The target is a ClpX-type ZB domain-containing protein from Planctomycetota.

Target sequence: MMHRSGIDDNNVQPEDILCDFCGNTAWANDVPCVEGHQGSIICGNCLSVAYCELVLAKEGEPTEEKCRMCLENREEPVWNGAIEPIASICRRCTKQSSAVLNKSKQWDWSKPTA

Starting antibody Fv, numbered sequentially along each chain: VH: EVQLVQSGAEVKKPGASVKVSCKASGYTFTKYKIYWVRQAPGQGLEWIGEIDPKTGTTNFNEKFKSRATLTVDTSTSTAYLELSSLRSEDTAVYYCARYLRKSYWGQGTLVTVSS VL: DIQMTQSPSSLSASVGDRVTITCKASQNIALVLAWFQQKPGKAPKGLIRSAFLLQSGVPSRFSGSGSGTDFTLTISSLQPEDFATYYCQQYLEKPYTFGQGTKVEIK

Modelled complex:
């Protein structure tokens, strides 16, 4: 789980928790998030991008990393986040996380369409 | 360090063919697609096609499909574009590229077709 | 094929100006839009992918926005090294297509 730089690790507030893929504050400003294994976080904005690239465009990149969300090695292409350390999300987790948010009544997030 | 190094400039007559090479280094060649783009003098960019070095699978802009061939040699980590039946309007700089999260381009190869 | 139309075709601006370039797709491409910078005599350089994600090493004065059919590249404070031609490209459907380019002149 990523935290904002320079905080007291003994006093972590919800606004200090970051998206693993872009480093922006999780759950802030009505931006929904999905939690994966071991407290991994993808925000709705990163999820929209991952969905567009992996599912709609059917593009992606290789990785030597496990999928951050499911912790499994995947042979198929992944989406890699924008910050160091690089986080990868696989197509399966991208679809599953998108289904979770798309069905949610808590946020105004919808699966991208073309 | 990722690098794409292309073959030198070519001068061709109409009706001839040209084969441009693109040697990749600094990464696992078979893990990333290579795509080809051209740019006529003073003009914009035009996507020609792509090749997946692992499978040999190609996709082309229909404009070029009948005249363009994309191949790879995985033993030398080199991609090739061959364009046949050249016309004067094929005069352009031809680029190979590997893109997505990071964008890497060859230096370009000028192909001049003089009538 | 998806057509990409940029506006303006060229512009002239001073160092420090805010510059905005637009790109319109002939159909919905969601976020699947890239921006490239090309200086004279050089290969293109990727600036932005997925409409708004800066490529590694790109200065923060560059930003992208938009979705669907209408997209914008913004340079918040134009620098002398930003003299270049800028291209958008859709990569949702093959063939991937570029806009015709926008030439930015510093003056």
């Amino acid at each position: 789980m990523m935290h904002r730089s320079g905080i007291d690790d003994n006093n972590v507030q919800p606004e200090d928790i970051l998206c693993d893929f872009c480093g922006n504050t999780a759950w802030a400003n009505d931006v929904p998030c999905v939690e994966g294994h071991q407290g991994s976080i993808i925000c709705g904005n990163c999820l929209s991008v991952a969905y567009c690239e992996l599912v709609l465009a059917k593009e992606g990149e290789p990785t030597e990393e496990k999928c951050r969300m499911c912790l499994e090695n995947r042979e198929e292409p992944v989406w890699n986040g924008a910050i160091e350390p690089i986080a990868s999300i696989c197509r399966r987790c991208t679809k599953q996380s998108s289904a979770v948010l798309n069905k949610s009544k808590q946020w105004d997030w919808s699966k991208p369409t073309a | 360090e990722v690098q794409l190094v292309q073959s030198g400039a070519e001068v061709k007559k109409p009706g001839a063919s040209v084969k441009v090479s693109c040697k990749a280094s600094g990464y696992t060649f078979t893990k990333y697609k290579i795509y080809w783009v051209r740019q006529a003098p003073g003009q914009g960019l035009e996507w020609i096609g792509e090749i997946d070095p692992k499978t040999g699978t190609t996709n082309f802009n229909e404009k070029f499909k009948s005249r363009a061939t994309l191949t790879v040699d995985t033993s030398t980590s080199t991609a090739y574009l061959e364009l046949s039946s050249l016309r004067s309007e094929d005069t352009a700089v031809y680029y190979c590229a590997r893109y997505l999260r990071k964008s890497y381009w060859g230096q370009g190869t000028l192909v001049t077709v003089s009538s | 094929d998806i057509q990409m139309t940029q506006s303006p075709s060229s512009l002239s601006a001073s160092v420090g100006d805010r510059v905005t370039i637009t790109c319109k797709a002939s159909q919905n491409i969601a976020l699947v839009l890239a921006w490239f910078q090309q200086k004279p005599g050089k290969a293109p350089k990727g600036l932005i992918r997925s409409a708004f994600l800066l490529q590694s090493g790109v200065p923060s004065r560059f930003s992208g926005s938009g979705s669907g059919t209408d997209f914008t590249l913004t340079i918040s404070s134009l620098q002398p090294e930003d003299f270049a031609t800028y291209y958008c490209q859709q990569y949702l459907e093959k063939p991937y297509t570029f806009g015709q380019g926008t030439k930015v002149e510093i003056k």

All structures here are computed, and every statement about binding is a prediction from the modeled interface rather than a measurement.

Round 1 makes light V32L and light Y96W. The valine rests against target C52, and the tyrosine hydrogen-bonds to target E59. The variant is expected to be a stronger binder and becomes the baseline, with both substitutions carried forward. Light L32 reaches target C52, E53 and A57, light W96 only grazes E59, and heavy R101 gains a hydrogen bond to the target G81 backbone. Broader coverage of the helix by leucine may outweigh the lost tyrosine bond.

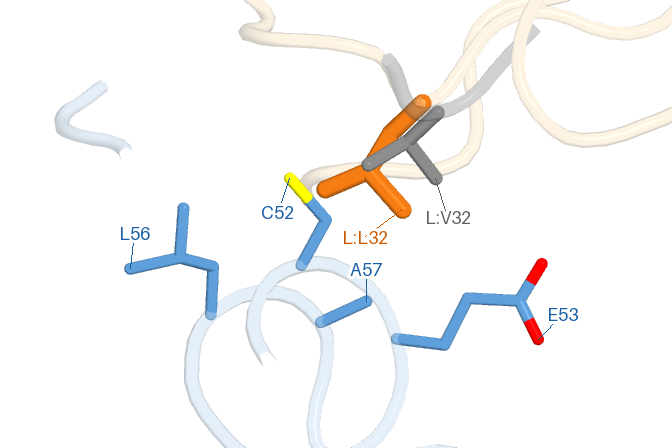
Light V32L beside target C52, E53, L56 and A57, with the old side chain gray, the new one orange and target residues blue. These views use one predicted model apiece and draw its polar contacts as dashes; the discussion ignores those that don't recur across predictions.

Round 2 pairs heavy L100T with light L31E. The heavy leucine touches target G60 and E61, while the light one covers target S48, V49 and C52. The pair is predicted to be very harmful. Although the threonine hydrogen-bonds to E61, the glutamate hardly meets its patch, and heavy R101 loses its G81 bond. A charge probably suits this largely nonpolar surface poorly.

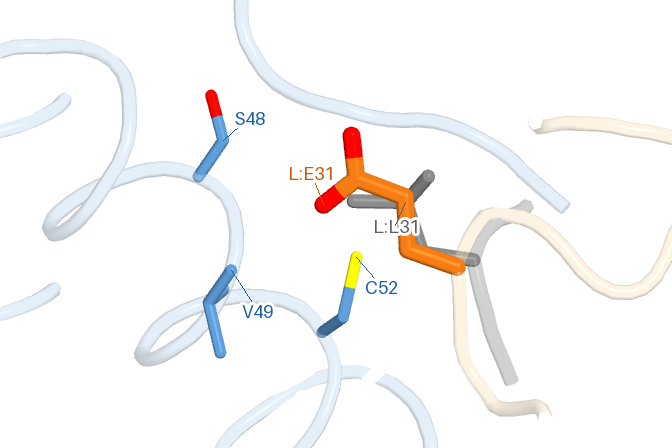
Light L31E with target S48, V49 and C52.

Round 3 tries heavy R101Y and the reversion light L32V. The arginine forms a salt bridge with target E61, touches N80 and bonds to the G81 backbone; the leucine contacts target C52, E53 and A57. A weaker binder is expected. The tyrosine lies along target E59 to E61 and bonds to the G60 backbone, while the valine loses E53. Either the missing positive charge or the shorter light side chain could be responsible.

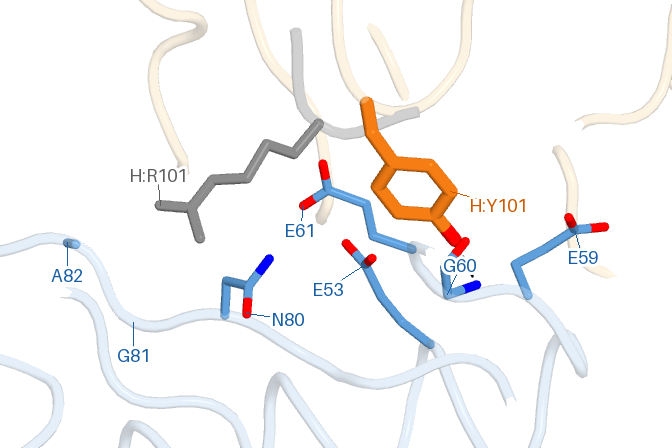
Heavy R101Y among target E59, G60, E61, N80 and G81.

Round 4 introduces heavy Y99H and light A30L. The tyrosine leans on target E59, and the alanine only skims target C52, L56 and T113. These substitutions are predicted to be harmful. The leucine settles against C52 and L56, but the histidine leaves E59 and light N28 loses its bond to the target T113 backbone. With other polar contacts both forming and breaking, no single cause stands out.

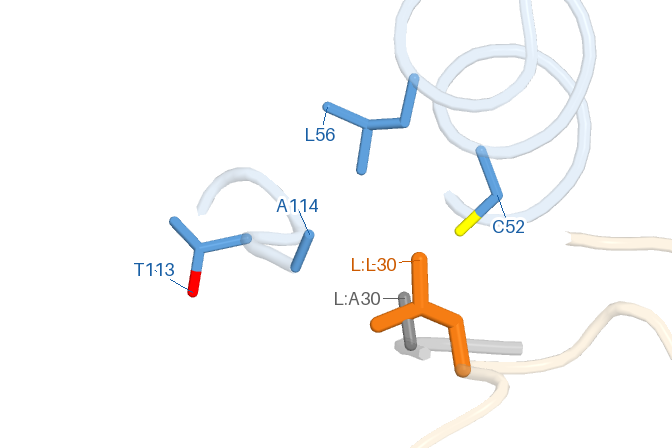
Light A30L near target C52, L56, T113 and A114.

Round 5 combines heavy Y32L, at a contact with target P62, and light L31F, at the contact with target S48, V49 and C52. The result is expected to be a much weaker binder. Heavy L32 still meets P62, whereas light F31 keeps only C52. The rigid ring seems to fit this patch less well than leucine.

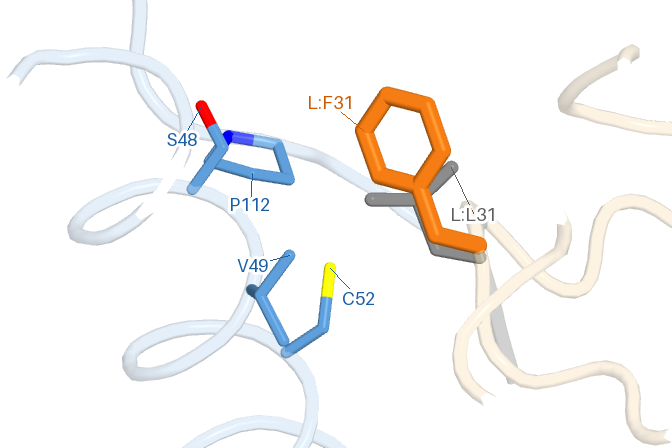
Light L31F with target S48, V49, C52 and P112.

In round 6 the substitutions are heavy K31I and light S50R. The lysine touches target P62; the serine touches target V49 and hydrogen-bonds to E53. Together they are predicted to be very harmful. The isoleucine retains P62, and the arginine adds a salt bridge to E53, contact with target W79 and a bond to the N80 backbone. However, light N28 loses target T113 and A114, and heavy L100 loses target E61. Making room for arginine may shift the binder away from these contacts.

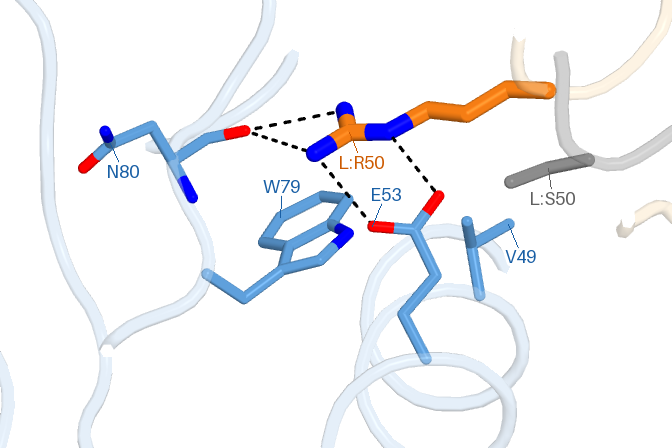
Light S50R with target V49, E53, W79 and N80.

Round 7 changes two neighbors, light L31N and light L32I. The first leucine covers target S48, V49 and C52, and the second C52, E53 and A57. This design is expected to bind more weakly. The asparagine holds only C52, while the isoleucine trades E53 for target L56. Lost nonpolar coverage at light 31 is again a plausible cause.

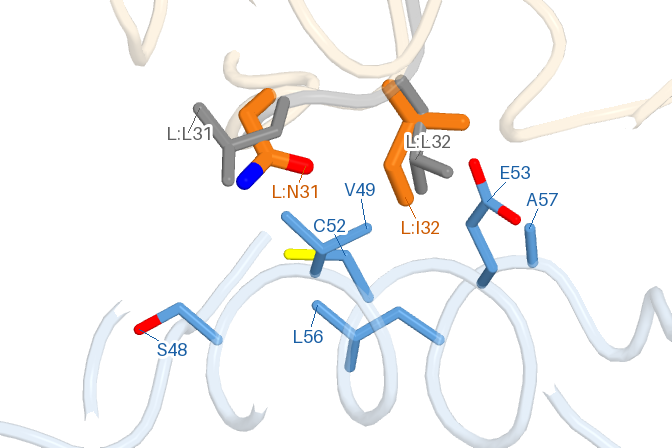
Light L31N and L32I along target S48, V49, C52, E53, L56 and A57.

Round 8 tests heavy R101K with light Y91I. The arginine engages target E61, N80 and G81, and the tyrosine hydrogen-bonds to target E53. The pair is predicted to be harmless but no improvement, so the baseline stands. The lysine bonds with E61 and the N80 and G81 backbones, apparently standing in for arginine. The isoleucine gives up E53 and just brushes target A57, suggesting that the tyrosine's bond is dispensable.

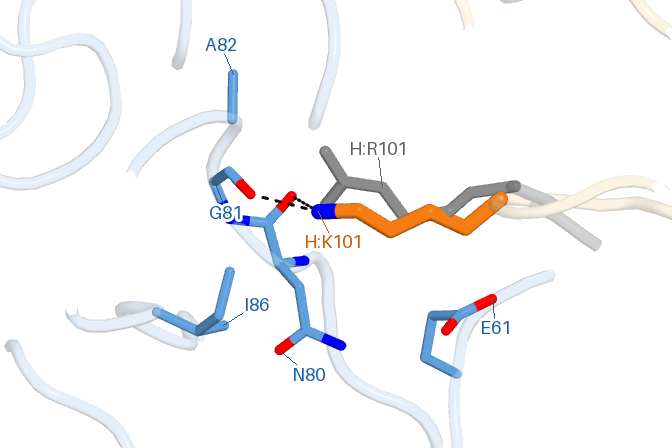
Heavy R101K with target E61, N80, G81, A82 and I86.

Round 9 brings heavy K31M, where lysine meets target P62, and light L31Y, where leucine spans target S48, V49 and C52. A much weaker binder is expected. The methionine keeps P62 and the tyrosine keeps S48 and C52, but both light 31 and light L53 lose V49. Uncovering that valine may account for the drop.

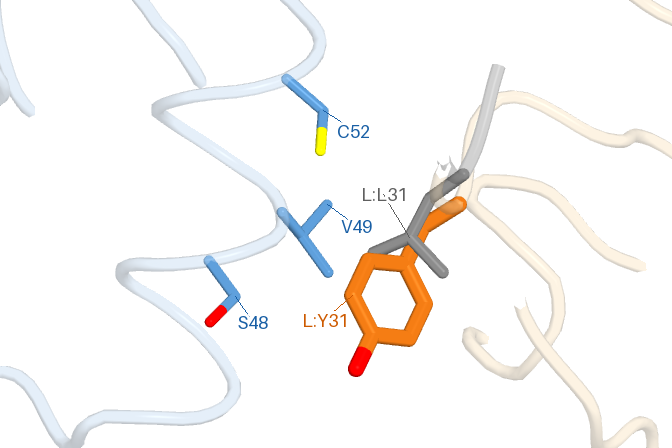
Light L31Y beside target S48, V49 and C52.

Round 10 repeats heavy K31M, now with light Y91N. The old residues contact target P62 and E53, respectively. Predicted binding is about unchanged, and neither substitution is kept. The methionine stays on P62, and the asparagine leaves E53 for a faint contact with target A57. Since heavy K31M is tolerated here, light L31Y is the likelier source of harm in round 9.

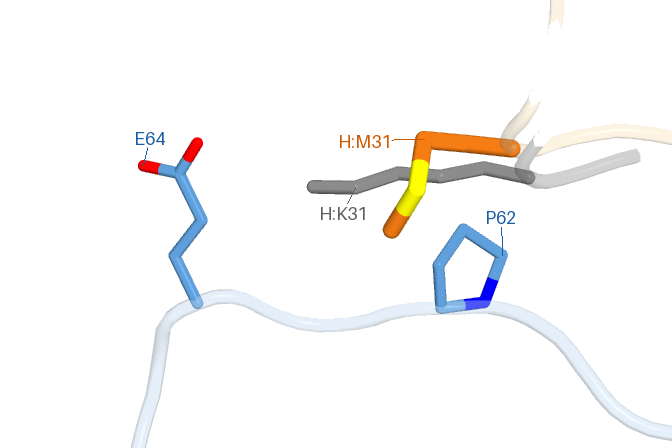
Heavy K31M with target P62 and E64.

Round 11 makes light A30R and light L32R. The alanine sits at the edge of target C52, L56 and T113, and the leucine lies against C52, E53 and A57. The substitutions are predicted to be very harmful. The complex cannot be modeled reliably, so the new contacts are unknown. Two long, charged side chains may be hard to accommodate on this mostly nonpolar helix face.

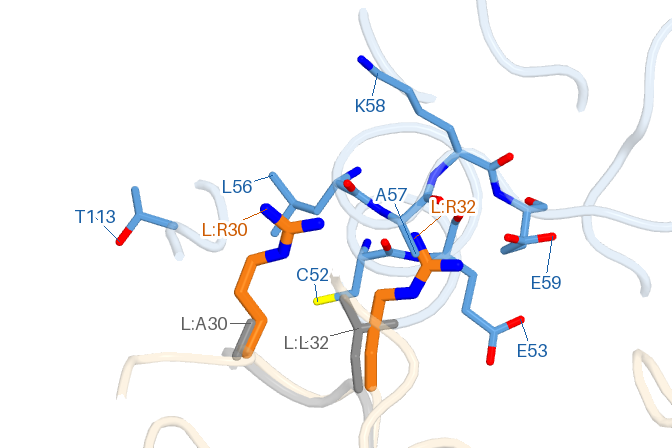
Light A30R and L32R laid onto the baseline pose, near target C52, E53, L56, A57 and T113.

Round 12 joins heavy Y32L with light Y91S, replacing the tyrosines that contact target P62 and E53, respectively. The change is predicted to be neutral, leaving the baseline in place. The leucine preserves P62, the serine loses E53, and light R49 gains a bond to the target N80 backbone. Neither ring appears essential, which points to light L31F as the problem in round 5.

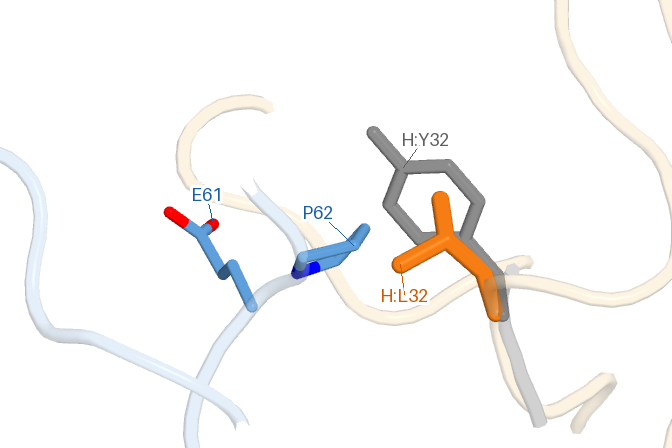
Heavy Y32L beside target E61 and P62.

Round 13 tries heavy K31W and light L92M. The lysine touches target P62, and the leucine touches target L56 and A114. The variant is expected to be a much weaker binder. The tryptophan reaches P62 and target E64, while the methionine keeps only A114. Losing L56 may be costly, though an effect of the bulky tryptophan cannot be excluded.

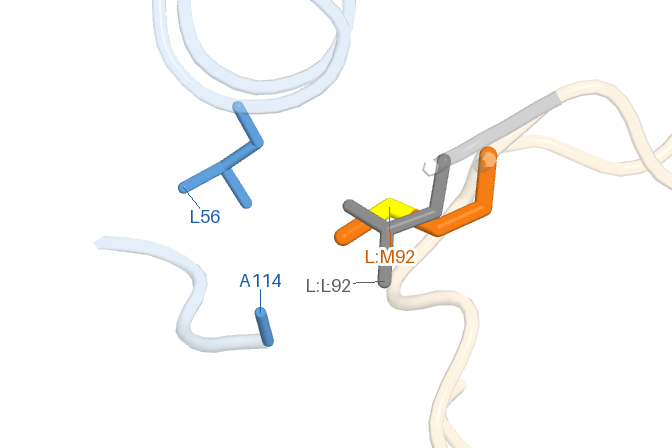
Light L92M with target L56 and A114.

Round 14 pairs heavy Y99T, at a contact with target E59, with light L92I, at the contact with target L56 and A114. The prediction is for weaker binding. Both new side chains make only marginal contact, light L32 loses target A57, and light Y91 loses its bond to target E53. Like methionine, isoleucine misses L56, so leucine's particular shape may matter at light 92.

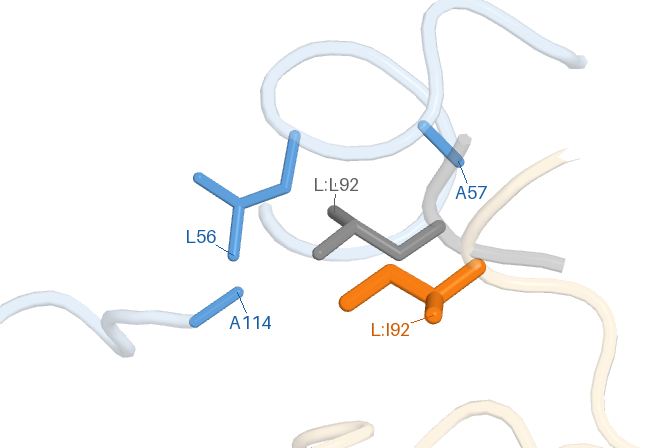
Light L92I near target L56, A57 and A114.

Round 15 makes heavy Y99E and heavy L100G. The tyrosine rests on target E59, and the leucine on target G60 and E61. The pair is predicted to be helpful, and both substitutions enter the baseline. The glutamate lies against E59 despite their like charges, and the glycine scarcely reaches E61. Light L32 gains target L56, while some light-chain contacts with target S48 and V49 disappear, although light L31 still holds V49. These contacts do not explain the gain; glycine may let the loop relax, but neither substitution is tested alone.

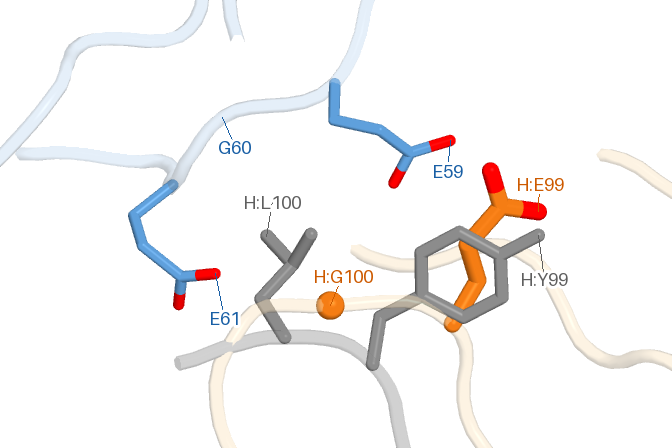
Heavy Y99E and L100G with target E59, G60 and E61.

Round 16 combines light A30W with light R49G. The alanine grazes target C52, L56, T113 and A114, and the framework arginine forms salt bridges with target E53 and E59. This design is expected to be a much weaker binder. The tryptophan contacts C52, L56 and T113 and bonds to the T113 backbone, but the glycine makes no lasting contact, and heavy E99 and R101 both lose interactions. Removing a positive charge between two target glutamates probably costs more than the ring adds.

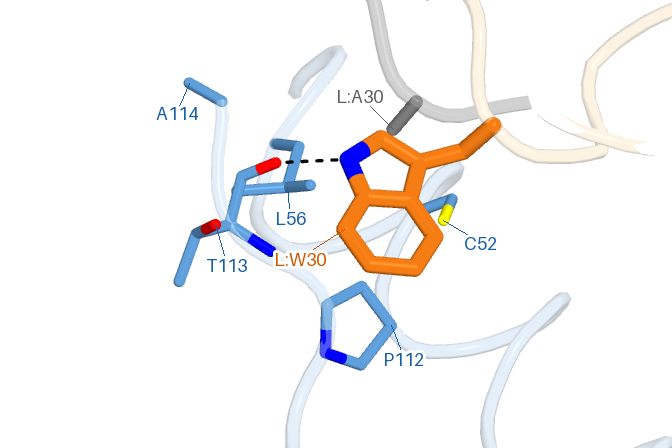
Light A30W among target C52, L56, P112, T113 and A114.

The best design overall comes from round 15 and carries heavy Y99E and L100G with light V32L and Y96W. Its interface is modeled with confidence, and it is expected to be a much stronger binder than the starting design.

Final sequence: VH: EVQLVQSGAEVKKPGASVKVSCKASGYTFTKYKIYWVRQAPGQGLEWIGEIDPKTGTTNFNEKFKSRATLTVDTSTSTAYLELSSLRSEDTAVYYCAREGRKSYWGQGTLVTVSS VL: DIQMTQSPSSLSASVGDRVTITCKASQNIALLLAWFQQKPGKAPKGLIRSAFLLQSGVPSRFSGSGSGTDFTLTISSLQPEDFATYYCQQYLEKPWTFGQGTKVEIK

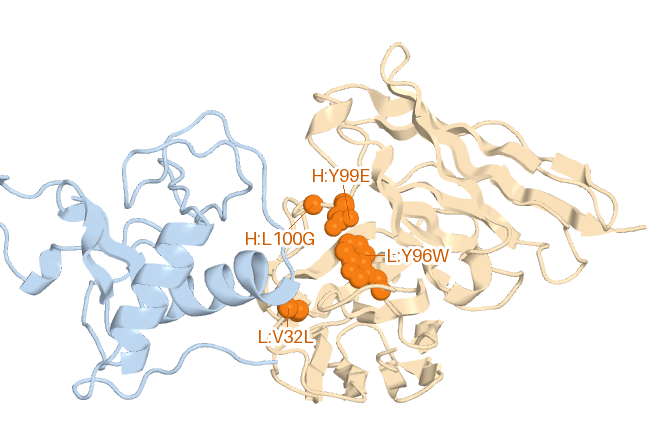
The whole final complex, with the target pale blue, the binder pale orange and side chains that differ from the start as orange spheres.

Against this target, the predictions favor leucines at light 31, 32 and 92, covering the helical surface of target V49, C52, L56 and A57. They also favor positive charge beside the acidic residues: light R49 between target E53 and E59, and arginine or lysine at heavy 101 near target E61 and the N80 backbone. Light S50 and N28 add hydrogen bonds to target E53 and the T113 backbone, respectively, and light W96 rests on E59. Glutamate and glycine at heavy 99 and 100 are favored as a pair, for unclear reasons. Light 91 tolerates several smaller residues, heavy 31 accepts methionine, and heavy 32 accepts leucine.

Because substitutions come in pairs, blame at any one position remains an inference. The predictions nonetheless argue against polar or aromatic residues at light 31, bulky ones at light 30 or 50, replacing leucine at light 32 or 92, and removing the positive charge at light 49 or heavy 101.